The target is a transporter from an unclassified Clostridium, or possibly one domain of it.

Target sequence: MSYIPMIPVIPPVFMPRQRQLTPPGPPPDQISEAEMQSQLAKSSGIKSVNQKSIRPCLFRFVYIWPKRGKGFWSWLTYVGKKSVSGYRWYRRRWVYFGMDLKEIKSFICK

Starting minibinder sequence: SREREMQRFLRFLERRRREAKTPDFRIQLRNMMEFVRQRGAANFTPEMRRDLLEIVRRRAREDEEEAEEEAKAKAKQQ

Folding the sequences together gives this model.
Amino acid sequence: MSYIPMIPVIPPVFMPRQRQLTPPGPPPDQISEAEMQSQLAKSSGIKSVNQKSIRPCLFRFVYIWPKRGKGFWSWLTYVGKKSVSGYRWYRRRWVYFGMDLKEIKSFICK
Amino acid sequence: SREREMQRFLRFLERRRREAKTPDFRIQLRNMMEFVRQRGAANFTPEMRRDLLEIVRRRAREDEEEAEEEAKAKAKQQ
């Protein structure tokens, strides 16, 4: 389902205290075309990302390719059994987000 | 001072890293310590500390559960 807005009209109680946990600056440079194609090819047969594969990337920049929609830079602060949460880079800002692990096609951790 | 609070929290994270049961949690704590250092003392607010501490507490509980599950899985394989 949609990742970027956890609907902005949702009250502050839905925007968790973790706003203080954004990274100190914008995301890294773009992923090279070769690196992007290599990673997407590796993941073409994978049904879903599991918790253990992405958890080492906590508090690091992670480029996520969702199964639906465009890829985006993220900064993950929590990985649960079924979902991730943290921040994504959107219109030059870090915006809080969450998404299901099964909605992730592939990722690169920097 | 925020510098003292930051250093105290970093020491707390290091202690938790030594106590961690799984490699994943040790990596997470190392990444969190790097993040805290990168943000610096001026930005180490009580709110940031509280939010990080909540994450650590939740992960510590999950770490214990995962270590137990891994031990059970290995016993069944052998």

Every structure and binding change described here comes from a computational model judging predicted interfaces, not from measurement.

The first variant makes the mutation M32->G in the binder's second helix, where the methionine rests against the target's F59. Is this bad news for binding?

Prediction: Yes, it's bad news. Glycine hardly reaches F59, and the binder's E47 also loses touch with the target's Q20. Removing the side chain probably uncovers part of the aromatic ring, and glycine tends to loosen a helix too. The starting design remains the reference, the best so far, on which each new variant is built.

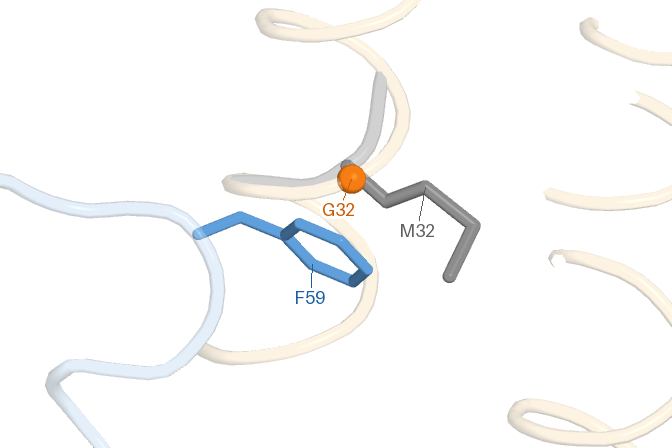
M32->G beside the target's F59, with the old side chain in gray, the new one in orange and target residues in blue. The close-ups each come from a single predicted structure, whose polar contacts are dashed; the text goes by what most predictions agree on, which may be fewer bonds.

Next come D24->E and F35->Y, both in the second helix. D24 forms a salt bridge with the target's R55, while F35 sits among the target's L21, T22, F59 and W75. How would you describe their impact on binding?

Prediction: Positive, most likely. The longer E24 keeps the salt bridge and also reaches the target's K52 and P56. Y35 retains the ring's contacts, adds P24, and hydrogen bonds to the target backbone at Q20, L21 and T22. Tyrosine seems well suited to a spot where hydrophobic side chains meet exposed loop backbone, though the credit can't be divided between the mutations. Both carry forward into the new reference.

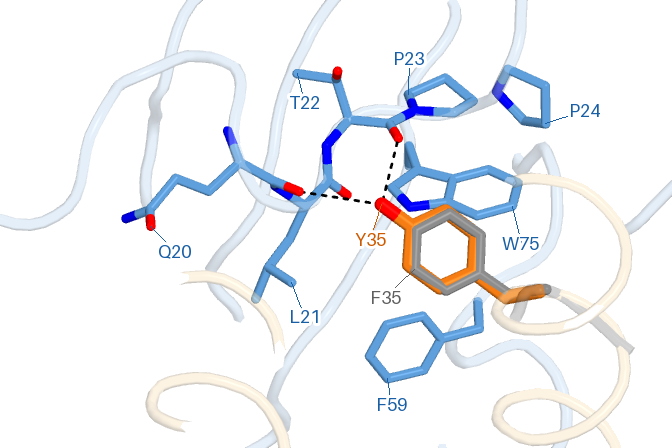
F35->Y among the target's Q20, L21, T22, P23, P24, F59 and W75.

The binder's Y35 now lies against that loop, while its E62, in the third helix, forms a salt bridge with the target's R55 and a hydrogen bond with Y78. If Y35->Q and E62->F were made, would binding suffer?

Prediction: No, it would hold about steady, but in a different pose. Q35 now meets the target's Y78, and F62 lies against Y90, R93 and V95. Because the binder has moved, this says little about whether the original interface tolerates either mutation. The reference is unchanged.

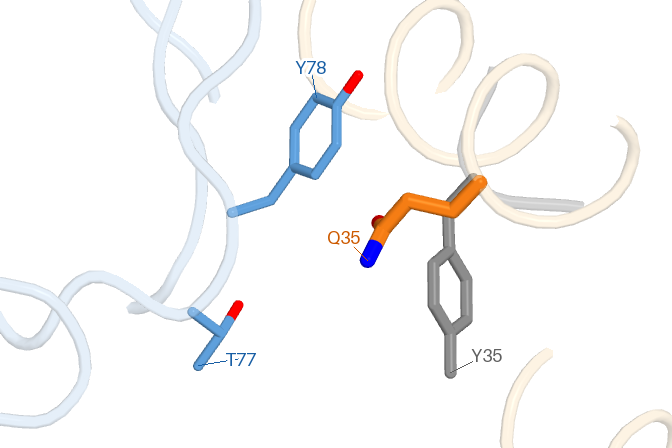
Y35->Q near the target's T77 and Y78, with the old binder laid onto the new pose.

Another variant changes the same binder positions with Y35->L and E62->R, replacing the ring at the target's loop and the acid beside its R55 and Y78. Is this expected to increase affinity?

Prediction: No; a large decrease is expected. The model can't place the binder with confidence, so there are no new contacts to read. Leucine lacks tyrosine's hydroxyl and broad ring, and arginine would bring positive charge toward R55. Either could be responsible, and neither is kept.

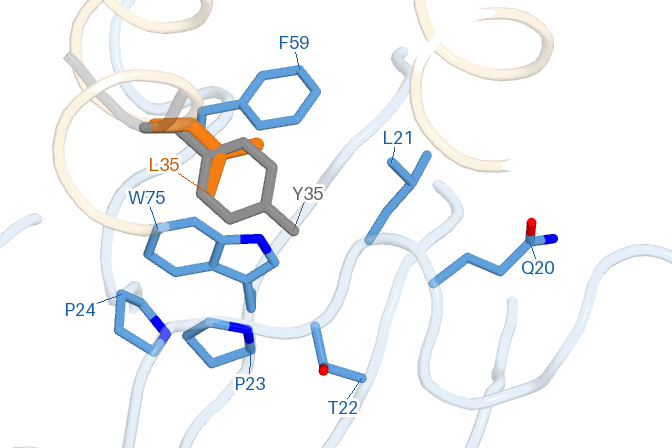
Y35->L by the target's Q20 to P24, F59 and W75, with the variant laid onto the earlier design's pose.

In the third helix, R58 leans on the target's Y78, and E62 engages both Y78 and R55. Is binding preserved, improved or reduced following R58->S and E62->Q?

Prediction: Reduced. S58 has no consistent partner, and Q62 only grazes the target's R55 and K81. Shortening one side chain and neutralizing the other probably weakens the hold on this patch, despite new contacts from the binder's Q28 and I55. The reference stays.

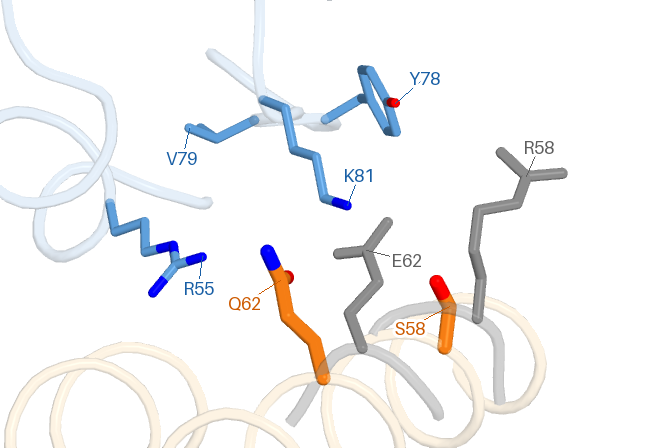
E62->Q and R58->S near the target's R55, Y78, V79 and K81.

Earlier in that helix, M48 brushes the target's Q20 and L21, and D51 rests against L21. May I ask whether M48->K with D51->K is bad news for binding?

Prediction: Yes, it's bad news. Both lysines merely skim the loop, and the binder's Y35 loses its packing against the target's T22. Added positive charge near the target's R17 is a plausible cause, although neither mutation is tested alone. Both are dropped.

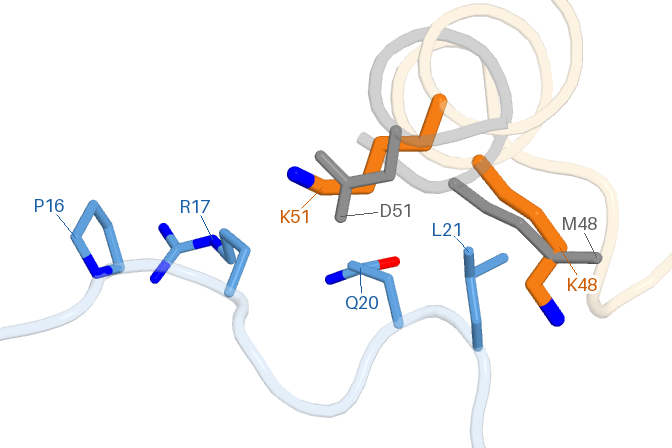
D51->K and M48->K near the target's P16, R17, Q20 and L21.

Now E62->L comes alone, replacing the binder's glutamate that links to the target's R55 and Y78. How would you describe its impact?

Prediction: Strongly negative, most likely. Leucine makes neither a salt bridge nor a hydrogen bond and scarcely meets R55. The binder's E24 and Y35 lose some contacts as well. In this pose, the site appears to need an acid more than hydrophobic bulk. The reference keeps E62.

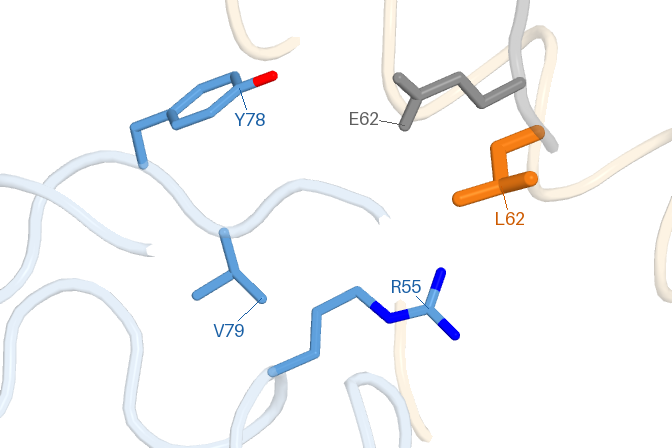
E62->L near the target's R55, Y78 and V79.

The binder's E24 contacts the target's K52, R55 and P56, and its Y35 contacts the Q20 to P24 loop, F59 and W75. If E24->D and Y35->L were made, would binding suffer?

Prediction: Yes, binding would suffer badly, and no reliable pose emerges. Since D24 is the original residue, this variant differs from the starting design only in having leucine for phenylalanine at 35. That suggests the site needs an aromatic ring, which a smaller, branched side chain can't replace. The variant is discarded.

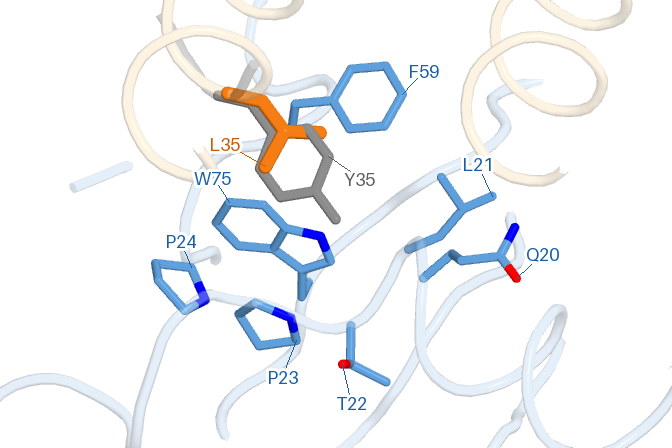
Y35->L by the target's Q20 to P24, F59 and W75.

Q28, in the binder's second helix, touches the target's L58, while L52, in the third, nestles against L21 and F59. Are Q28->S and L52->A expected to increase affinity?

Prediction: No; little change is expected. S28 keeps the L58 contact and hydrogen bonds to the backbone of R55, while A52 only just reaches L21. The binder's D51 gains backbone hydrogen bonds to the target's R19 and Q20, as Y35 and R39 lose some of their loop contacts. Gains and losses may cancel. The reference stands.

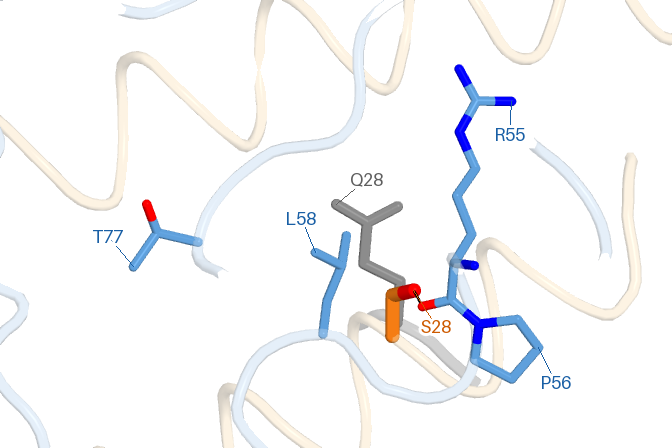
Q28->S near the target's R55, P56, L58 and T77.

In the second helix, N31 hydrogen bonds to the backbone of the target's P56 and L58 and lies against R60, while Q38 just brushes P24. Is binding preserved, improved or reduced following N31->R and Q38->L?

Prediction: Reduced. R31 keeps those backbone bonds but puts a positive charge beside R60, and L38 settles against P24. Elsewhere, the binder's I27 loses P56 and its E62 loses the bond to Y78. Repulsion and arginine's bulk are likely culprits, though the pair doesn't separate them from the leucine's effect. Neither mutation is kept.

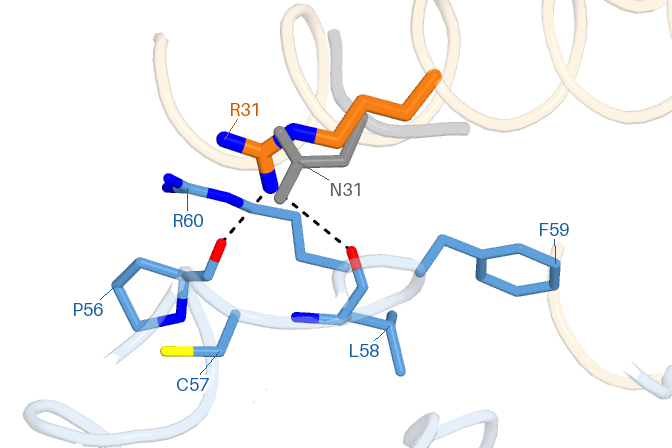
N31->R near the target's P56, C57, L58, F59 and R60.

The binder's R59, in the third helix, lies against the target's R55, another positive residue. May I ask whether R59->G is bad news for binding?

Prediction: No, it's good news. Glycine itself has almost no contact with R55, but the binder's Q28 now touches and hydrogen bonds to that arginine. E24 gains a salt bridge with the target's K52, while E66 loses its own with R55. Removing a like charge and making room around R55 apparently outweighs the usual cost of glycine in a helix. This variant becomes the reference.

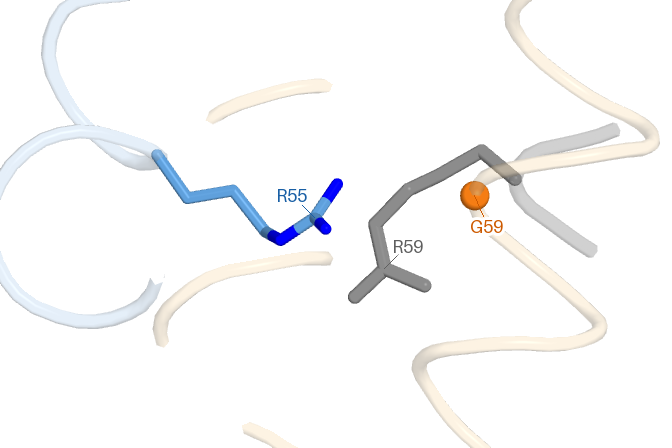
R59->G beside the target's R55.

Back in the second helix, E34 forms a salt bridge with the target's R60. How would you describe the impact of E34->K?

Prediction: Negligible, most likely. K34 finds no lasting partner on the target. The lost salt bridge may be exposed to water and worth little, and a flexible lysine can turn away from R60. The reference keeps E34.

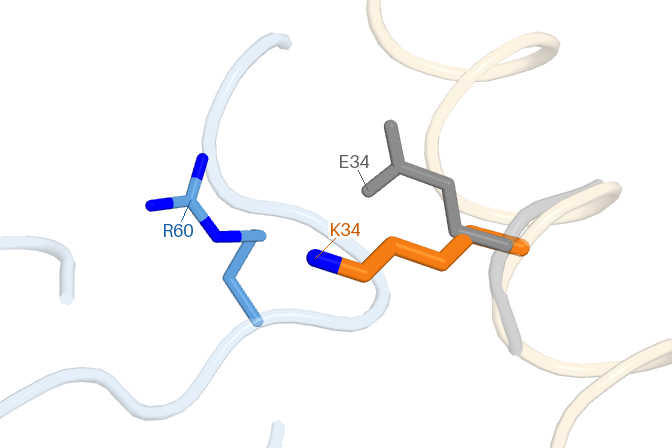
E34->K near the target's R60.

In the third helix, E47 is only loosely in touch with the target's R17 and Q20, and R58 rests on Y78. If E47->S and R58->K were made, would binding suffer?

Prediction: No, it would hold steady. S47 hydrogen bonds to Q20 and K58 still lies against Y78, although the binder's I55 loses contact with the target's F59. Lysine's long chain can probably cover the ring much as arginine's does. The reference is unchanged.

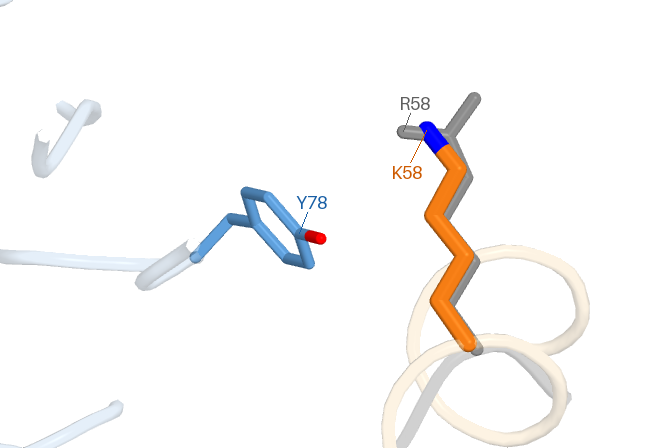
R58->K beside the target's Y78.

I27, in the binder's second helix, sits against the target's P56. Is I27->L expected to increase affinity?

Prediction: No; no real change is expected. Leucine makes the same contact, which suggests that the proline is content with either hydrophobic shape. The reference retains I27.

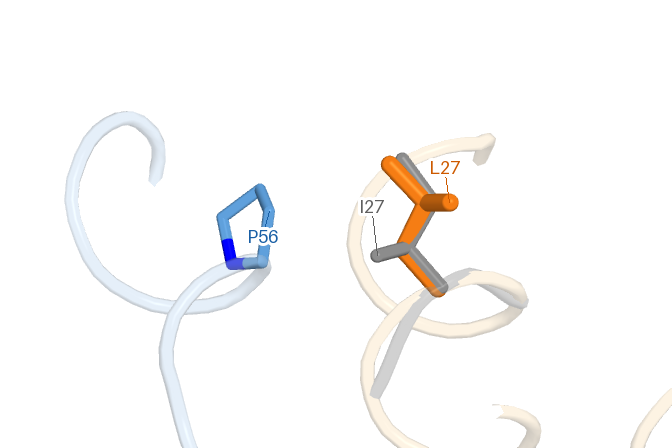
I27->L beside the target's P56.

The binder's R58 still leans on the target's Y78. Is binding preserved, improved or reduced following R58->Y?

Prediction: Preserved. Y58 both touches Y78 and hydrogen bonds to it, while the binder's E62 trades its own Y78 bond for a salt bridge with the target's K81. This looks like an even exchange of partners, and R58 stays in the reference.

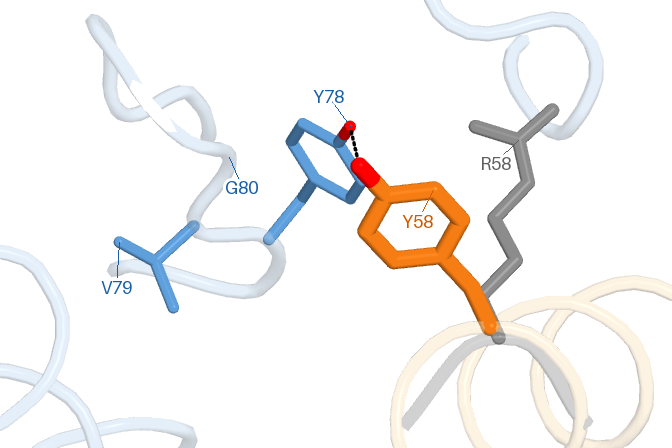
R58->Y near the target's Y78, V79 and G80.

The binder's M32 rests against the target's F59, and its E66, in the third helix, forms a salt bridge with K52. May I ask whether M32->L with E66->A is bad news for binding?

Prediction: Yes, it's bad news. L32 still meets F59, but A66 only grazes the target's R55. Both E66 and E24 lose their salt bridges with K52, and the binder's Y35 loses a backbone hydrogen bond to L21. The missing acid is a plausible cause, but leucine's different shape could also contribute. Neither mutation is kept.

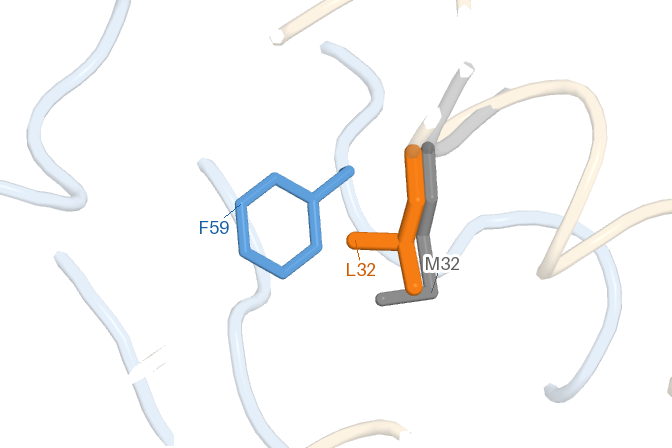
M32->L beside the target's F59.

The best design overall carries D24->E, F35->Y and R59->G. It is predicted to bind far better than the starting design, with a confidently modelled interface.

Final sequence: SREREMQRFLRFLERRRREAKTPEFRIQLRNMMEYVRQRGAANFTPEMRRDLLEIVRRGAREDEEEAEEEAKAKAKQQ

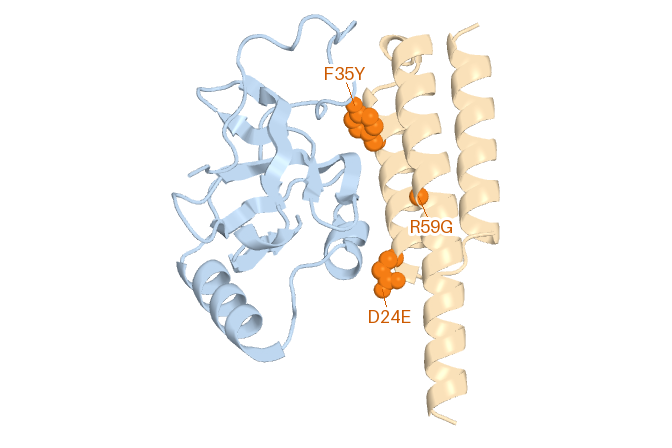
The final complex, with the target in pale blue, the binder in pale orange and the side chains that differ from the start as orange spheres.

For this target, the predictions favor an aromatic residue at binder position 35, against the target's L21, P24, F59 and W75. Tyrosine there also offers hydrogen bonds to the loop backbone, whereas both leucine variants fare very poorly. Methionine at 32 helps cover F59, and asparagine at 31 bonds to the backbone of the target's P56 and L58.

Around the target's K52 and R55, the predictions favor acids. The clearest case is the binder's E62, supported by E24 and probably E66. Removing arginine from binder position 59 helps, although glycine is the only replacement tried. Other positions are more forgiving: 27 takes isoleucine or leucine, 58 takes arginine, lysine or tyrosine against the target's Y78, and 34 can give up its salt bridge.

The predictions argue against stripping the side chain from 32, putting leucine at 35, or losing the acid at 62 in this pose. They also suggest keeping added positive charge away from the target's R55 and, less certainly, from its R17 and from R60 on the side facing binder position 31.